# Reshaping a minibinder against the Epsin-1 ENTH domain

The starting design is a 68-residue minibinder that lays two helices against its target, the ENTH domain of Epsin-1 from Schizosaccharomyces pombe.

Target sequence: NFSKGYTDTQIKVRNATTNDSWGPSGTAMAEIAELTYDQNEMLEVMDIIDRRLNDKGKNWRHVFKSLSLLEYCLHNGSENVVRWAKDNIYIITTLREFVYVDDNGHDQGQNVRTKAKEITSLLEDEHALKEAR

Starting binder: PLTPAERRVEAQEARYQAIRRRLDQLNAEIDATGRPPTSEEFAELWRIYRQLRDADELLRELIDEANQ

Computed backbone of the complex, before any changes:
């Protein structure tokens, strides 16, 4: 599966985390959150989120949308998303220092940094996370 | 006879298949319970999946090198 094209689930996550200035829809995120309840689909969802959280600065929307999707799945997806995020929290906490200024001088990295802070706070507060679910 | 590059491909293919067998075995064990994986089981699935992904990436690189 790695050496060929993307699976349908991987495509769905890629389409939710594009560089487009719009999206993803709530419906698209809800469909992905539902996939997290299946063990193999969950792996495919996390595969793309993991890859896109590691994207370079010009692809800041990949990073931002992947964090937003992760946040959605922390509220609406499988408990295994919570375990994944806690086990891999270093990826998220590092993004609190994300920096990207575009060619027009706009600090687009601020969007990523703010979302990373919100998710880190949610994960460190077990009571808040339980209440949100 | 295999070139050194081709031997590296063959060795990496074996490593990939060994990891694939581990992943398939864990999936089958979880499926046999009839329940979703526990968080411990899922963490192990993810760990093996990451190893498989890394092994596949190296395999692709070695194949490209052998074809040069």
């Amino acid at each position: 599966n790695f050496s060929k094209g993307y699976t349908d689930t991987q495509i769905k996550v890629r389409n939710a985390t594009t560089n487009d200035s719009w999206g993803p829809s709530g419906t698209a995120m809800a469909e992905i959150a539902e996939l997290t309840y299946d063990q193999n689909e969950m792996l495919e969802v996390m595969d793309i989120i993991d890859r896109r959280l590691n994207d370079k600065g010009k692809n800041w929307r990949h990073v931002f949308k992947s964090l937003s999707l992760l946040e959605y799945c922390l509220h609406n997806g499988s408990e295994n998303v919570v375990r994944w995020a806690k086990d891999n929290i270093y990826i998220i906490t590092t993004l609190r220092e994300f920096v990207y200024v575009d060619d027009n001088g706009h600090d687009q990295g601020q969007n990523v940094r703010t979302k990373a802070k919100e998710i880190t706070s949610l994960l460190e507060d077990e009571h808040a996370l339980k209440e949100a679910r | 006879p295999l070139t050194p590059a081709e031997r590296r491909v063959e060795a990496q293919e074996a490593r990939y298949q060994a990891i694939r067998r581990r992943l398939d075995q864990l999936n089958a064990e979880i499926d046999a319970t009839g329940r979703p994986p526990t968080s411990e089981e899922f963490a192990e699935l993810w760990r093996i999946y990451r190893q498989l992904r890394d092994a596949d990436e190296l395999l692709r690189e070695l194949i490209d090198e052998a074809n040069q």

Structures and outcomes alike come from computation rather than measurement.

The binder's first helix reaches target Q39 and N40 through hydrogen bonds from N27. Its second helix supplies most of the interface: F42, L45, W46 and Y49 gather around target L43, while R53 and E57 form salt bridges to a charged patch of target D47, D50 and R51. Several binder residues also touch F2 in the target's N-terminal loop.

Each candidate is built on, and compared with, the best design so far, called the reference.

## Candidate 1

Is predicted binding worse or better with N to S at position 27, D to S at 31 and Y to K at 49?

Prediction: Better.

Binder K49 gives up the tyrosine's contact with target F2, still rests against L43 and D47, and adds a salt bridge to E44. Binder S27 keeps the hydrogen bonds to target Q39 and N40 and adds a backbone one to Q39, while S31 stays marginal. Either gain could explain the result. This becomes the reference.

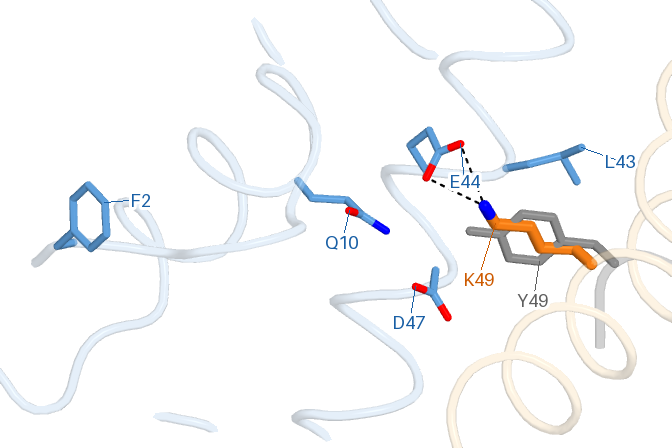
Y to K at position 49, old side chain gray and new orange, with target F2, L43, E44 and D47 in blue. Here and below, any dashes link polar atoms that lie close in one sampled model; only those that persist from model to model count as bonds in the text.

## Candidate 2

Do A to S at position 43 and D to N at 56 weaken or strengthen the modelled grip?

Prediction: Neither; it is essentially unchanged.

The hydroxyl of binder S43 turns a glancing contact with target D87 into a hydrogen bond, and previously idle position 56 bonds to the backbone of target K4. Such bonds may only repay the cost of displacing water. The reference stays.

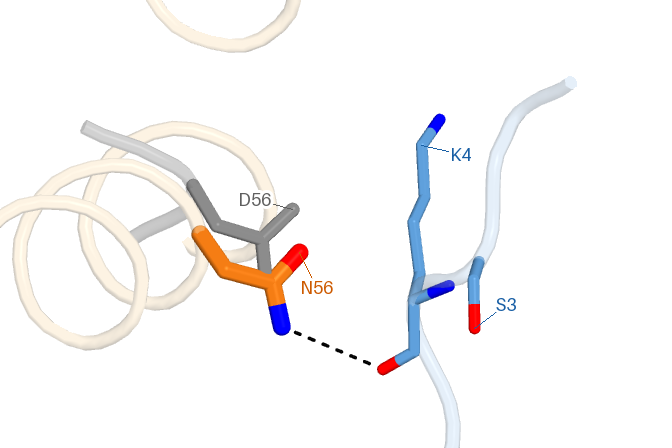
D to N at position 56, with target S3 and K4.

## Candidate 3

Do S to N at position 27, F to L at 42 and I to E at 63 leave predicted binding better or worse than the reference?

Prediction: Worse.

Binder F42 spans target M42, L43, N80 and W84. Leucine picks up R83 but loses L43 and W84, suggesting poorer coverage of this hydrophobic patch. Binder N27 also loses serine's backbone bond to target Q39, so the blame may be shared. Position 63 makes no lasting contact either way.

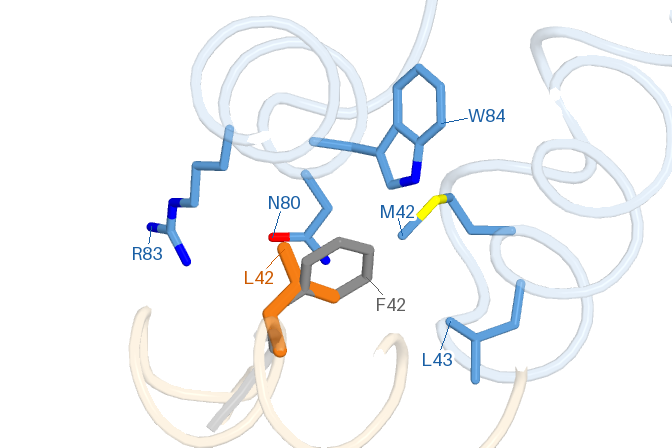
F to L at position 42, with target M42, L43, N80, R83 and W84.

## Candidate 4

What is the computed consequence of F to Y at position 42, W to Y at 46 and R to K at 50?

Prediction: Greatly reduced binding.

In the reference, binder F42 and W46 both touch target W84, and binder R50 pairs with target D50. The candidate cannot be placed reliably. Adding a hydroxyl at 42 and shrinking the ring at 46 may spoil the packing, but the changes cannot be separated.

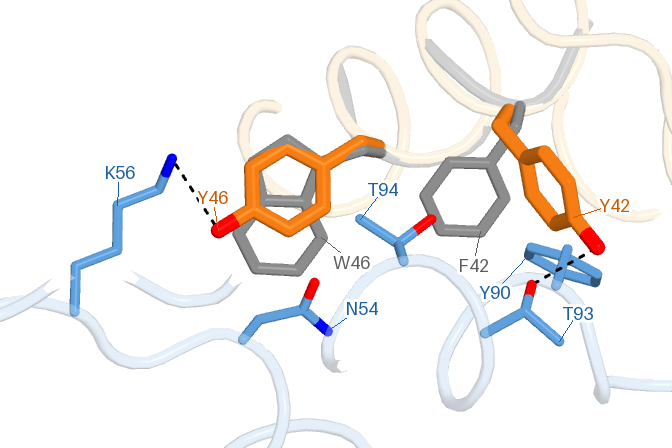
F to Y at 42 and W to Y at 46, old binder overlaid on the new pose, with target N54, K56, Y90 and T94.

## Candidate 5

Is binding expected to be worse or better with D to N at position 56 and R to K at 60?

Prediction: Neither; about the same.

Both binder positions go from no stable contact to touching target S3, while binder K49 slips off target L43. Light contact with a probably flexible loop seems to add little.

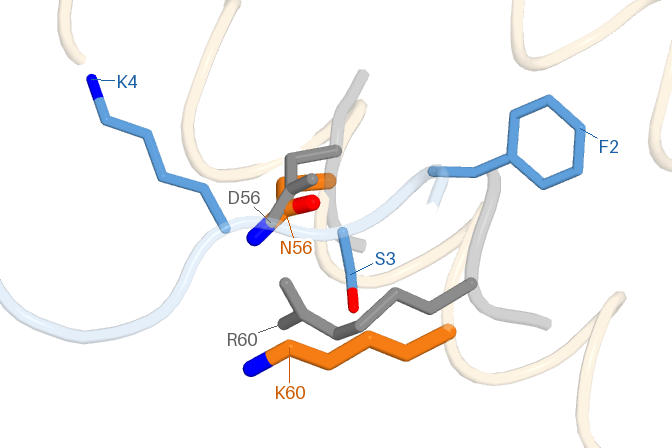
R to K at 60 and D to N at 56, with target F2, S3 and K4.

## Candidate 6

Do R to E at position 20, S to G at 39 and E to V at 61 loosen or tighten the predicted hold?

Prediction: Neither; it hardly changes.

Binder positions 20 and 61 stay out of contact. Lacking a side chain, G39 only grazes target R83, where serine rested. New hydrogen bonds to target N80 and N1 may offset this and the packing lost on target W84 and L43.

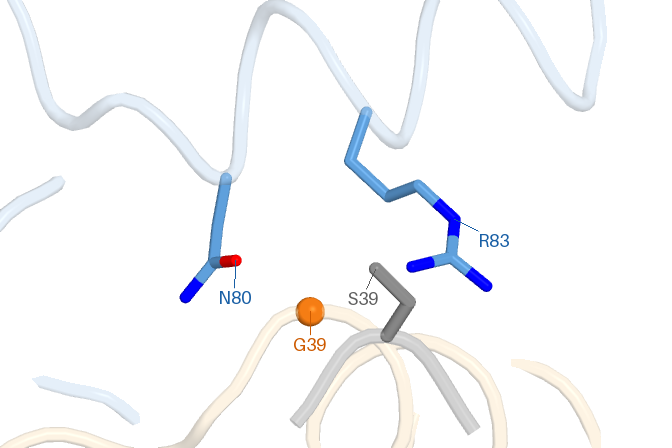
S to G at position 39, with target N80 and R83.

## Candidate 7

With F to L at position 42, K to Y at 49 and Q to E at 51, is modelled binding better or worse than the reference?

Prediction: Neither; it looks about equal.

Binder L42 loses target M42, L43 and W84 while gaining R83. Binder Y49 trades the salt bridge with target E44 for packing there and a hydrogen bond to Q10, which may compensate. Binder position 51 remains uninvolved. Leucine at 42 is therefore tolerable in some settings.

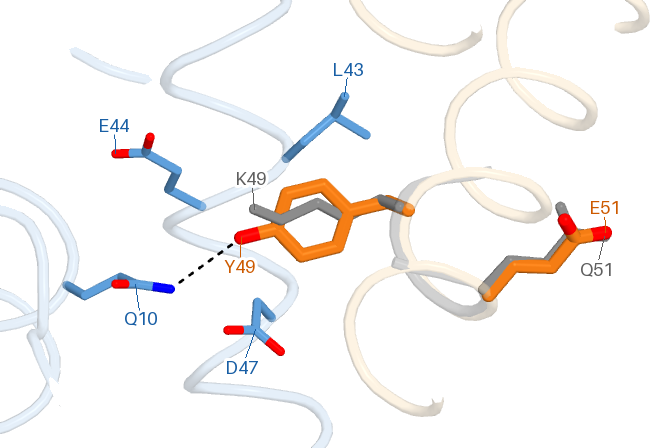
K to Y at 49 and Q to E at 51, with target Q10, L43, E44 and D47.

## Candidate 8

What do R to E at position 35 and K to Y at 49 mean for predicted binding?

Prediction: Essentially unaltered binding.

The charge reversal sits in the binder's loop, with no stable target contact. Binder Y49 loses the salt bridge to target E44 but regains F2. Aromatic packing apparently can stand in for the charge pair, which cautions against crediting lysine alone for candidate 1.

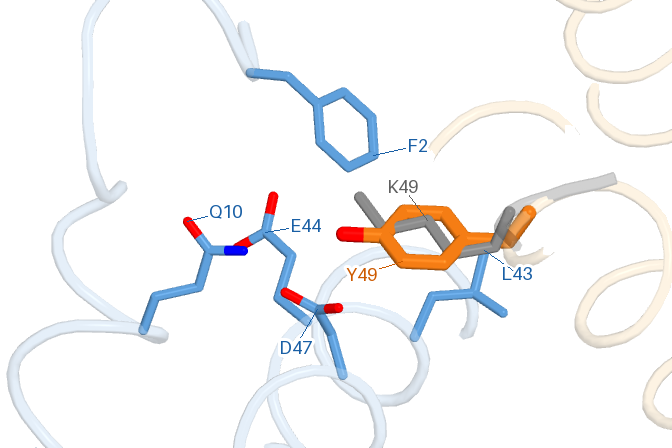
K to Y at position 49, with target F2, L43, E44 and D47.

## Candidate 9

Is computed binding worse or better with P to Q at position 1, S to N at 27 and F to L at 42?

Prediction: Worse.

Binder position 1 stays clear of the target. As in candidate 3, N27 drops the backbone bond to target Q39, and L42 misses target L43 and W84. Since candidate 7 tolerates leucine with S27 present, the serine may matter, although that candidate also differs elsewhere.

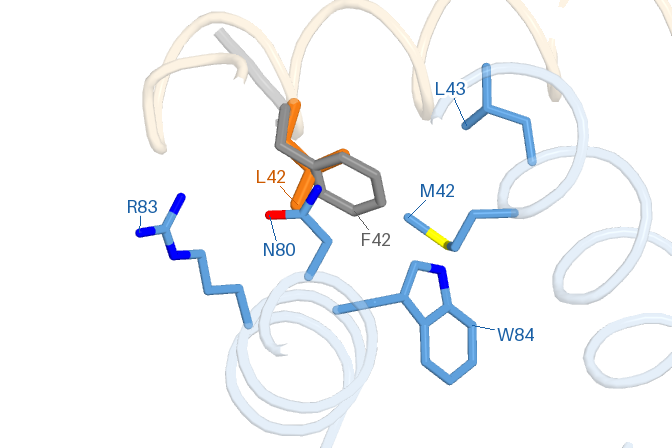
F to L at position 42, with target M42, L43, N80, R83 and W84.

## Candidate 10

Do S to Y at position 27, I to Y at 30 and S to K at 31 weaken or strengthen the expected grip?

Prediction: They weaken it greatly.

All three first-helix positions lie by target Q39 in the reference, where binder S27 also bonds to target N40. No trustworthy arrangement emerges for the candidate. Three larger side chains plausibly crowd this close approach.

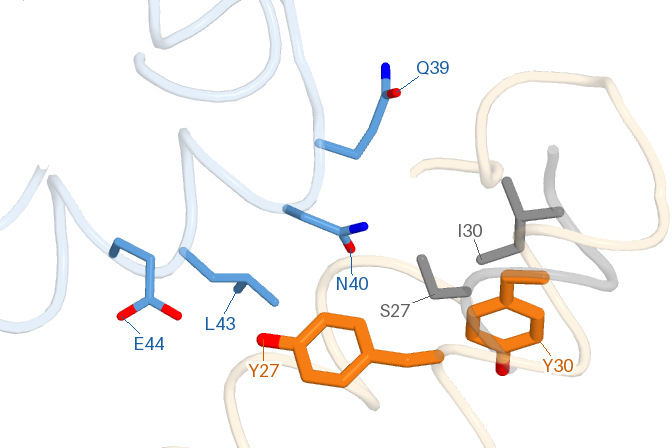
S to Y at 27 and I to Y at 30, with target Q39, N40, L43 and E44.

## Candidate 11

Do L to V at position 45 and R to N at 50 leave predicted binding better or worse?

Prediction: Worse.

Binder L45 rests on target Q39 and L43, and binder R50 pairs with target D50. After the changes the binder sits differently, with V45 brushing target Y90 and T94 and N50 finding no regular partner. Shorter reach and lost charge probably undermine the original placement.

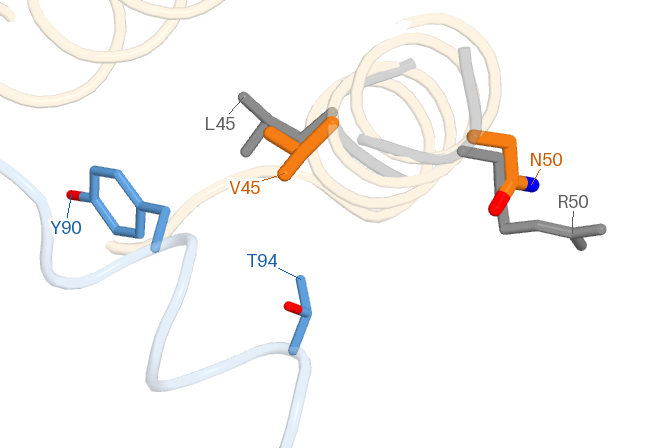
L to V at 45 and R to N at 50, old binder overlaid on the new pose, with target Y90 and T94.

## Candidate 12

What is the modelled effect of E to I at position 13 and E to D at 57?

Prediction: Slightly enhanced binding.

Neither glutamate holds a contact in the reference. On the first helix, I13 now offers a hydrophobic surface to the ring of target F2, and on the second, D57 forms a salt bridge with target R51. Either could supply the small gain. Both carry forward in the new reference.

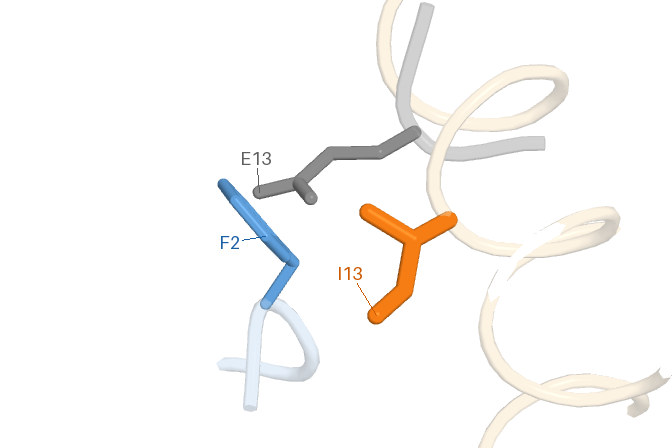
E to I at position 13, with target F2.

## Candidate 13

Is predicted binding worse or better with S to Y at position 27 and W to Y at 46?

Prediction: Far worse.

In the reference, binder S27 bonds to target Q39 and N40, and W46 spreads across target M46, D47, D50 and W84. The candidate's placement is too uncertain to interpret. Tyrosine may be too bulky at 27, too small at 46, or both.

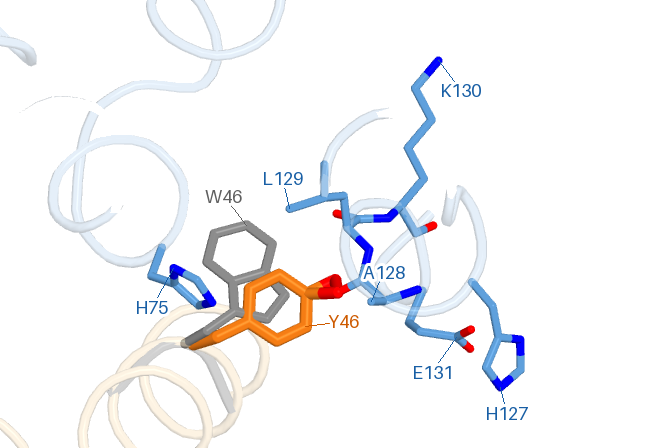
W to Y at 46, old binder overlaid on the new pose, with target H75 and H127 through E131.

## Candidate 14

Do D to L at position 56 and R to L at 60 weaken or strengthen the computed grip?

Prediction: Neither; it stays much the same.

The leucines give up hydrogen bonds to target S3 and K4. In exchange, binder L60 lies against target F2, S3 and K4, and binder D57 gains a salt bridge to K4. The trade appears even, and the reference stays.

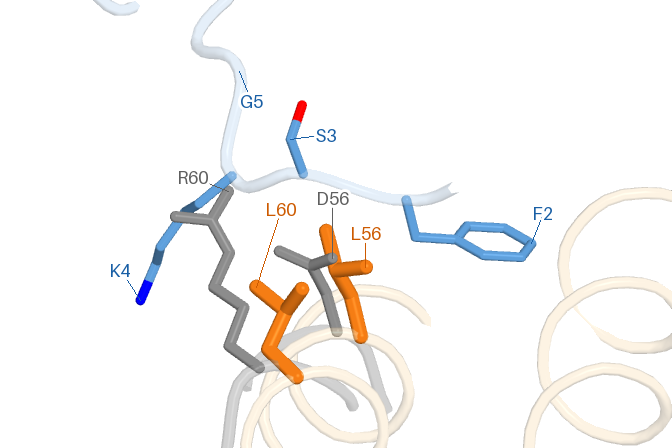
R to L at 60 and D to L at 56, with target F2 through G5.

## Candidate 15

Do D to N at position 56 and I to E at 63 leave expected binding better or worse than the reference?

Prediction: Far better.

Where isoleucine only brushes target N1, binder E63 lies against N1 and S3 and hydrogen bonds to the backbone of F2 and S3, plus the S3 side chain. Binder N56 swaps a bond to target S3 for one to the K4 backbone. Together they seem to pin the target's loop. Each appeared earlier without a gain, so the benefit may need the pairing or the changes from candidate 12. This becomes the reference.

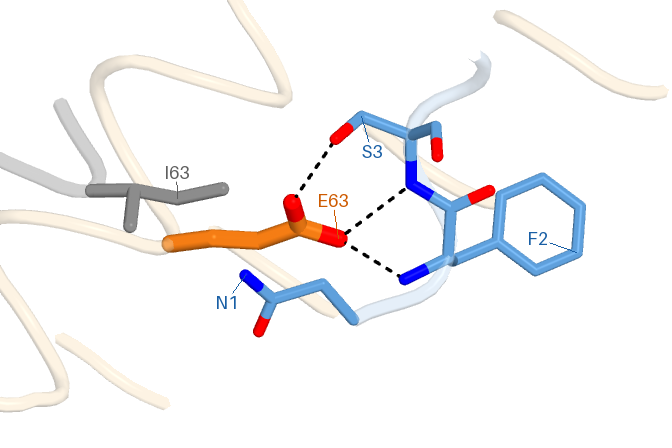
I to E at position 63, with target N1, F2 and S3.

## Candidate 16

What is the predicted consequence of E to D at position 40, A to S at 43 and R to K at 60?

Prediction: Essentially unaltered binding.

Binder S43 again bonds to target D87, but K60 loses arginine's bond to the target K4 backbone. Binder position 40 stays uninvolved. Gains and losses may cancel, and the changes are not kept.

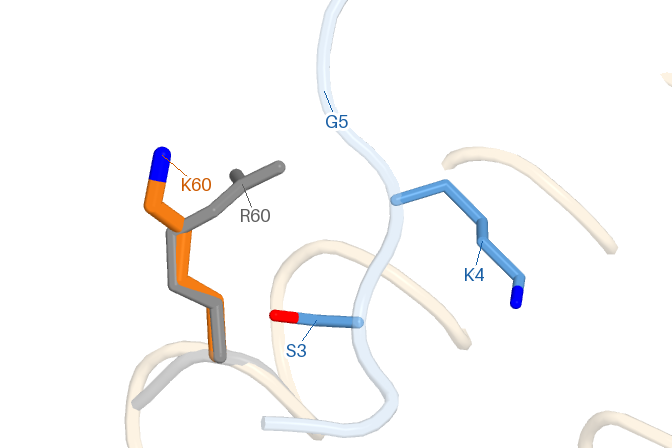
R to K at position 60, with target S3, K4 and G5.

## Candidate 17

Is modelled binding worse or better with F to Y at position 42 and L to W at 59?

Prediction: Far worse.

In the reference, binder F42 meets target M42, N80 and W84, and L59 meets target F2 and S3. The candidate finds no dependable placement, echoing candidate 4, which also carries Y42. A poorly accommodated hydroxyl is one possibility, and tryptophan crowding the target's loop is another.

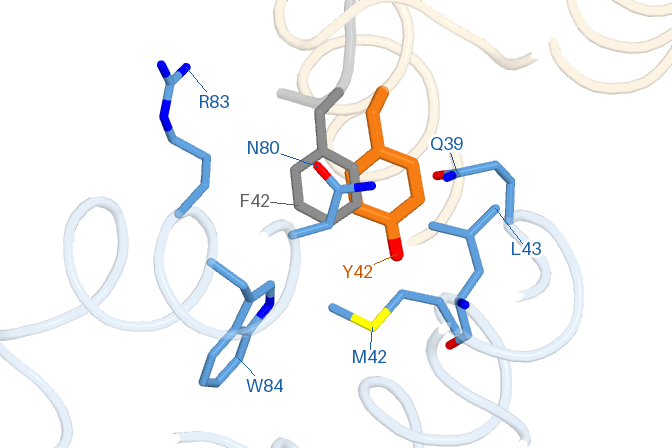
F to Y at position 42, with target M42, L43, N80 and W84.

## What this target wants

Candidate 15 is the best design, predicted to bind far better than the start. It carries I13, S27, S31, K49, N56, D57 and E63.

Final binder: PLTPAERRVEAQIARYQAIRRRLDQLSAEISATGRPPTSEEFAELWRIKRQLRDANDLLRELEDEANQ

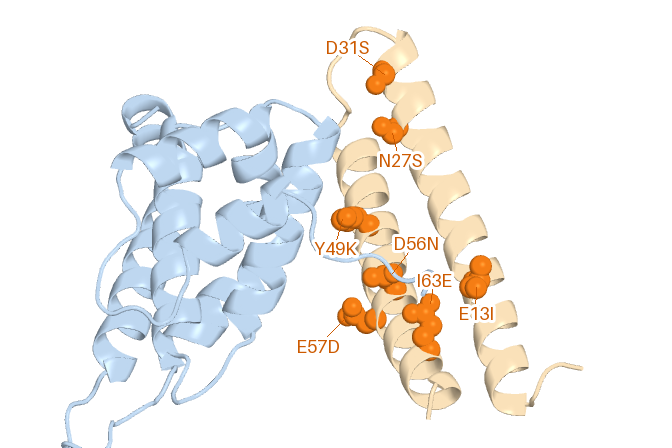
The final complex, target pale blue and binder pale orange, with side chains that differ from the start as orange spheres.

The predictions favor a hydrophobic core of binder F42, L45 and W46 over target M42, L43, M46 and W84. Complementary charges border it: binder K49 pairs with target E44 (though tyrosine also serves), R50 and R53 with the acidic patch at target D47 and D50, and D57 with target R51.

They also favor a small polar side chain at binder 27, beside target Q39 and N40. At the target's N-terminal loop, the preferred combination is hydrophobic binder I13 and L59 against F2, with N56 and E63 hydrogen bonding to the loop's backbone.

They disfavor candidates with tyrosine at 27, 42 or 46, N27 paired with L42, or V45 paired with N50, although none of these changes is tested alone. Scattered extra hydrogen bonds bring little predicted benefit.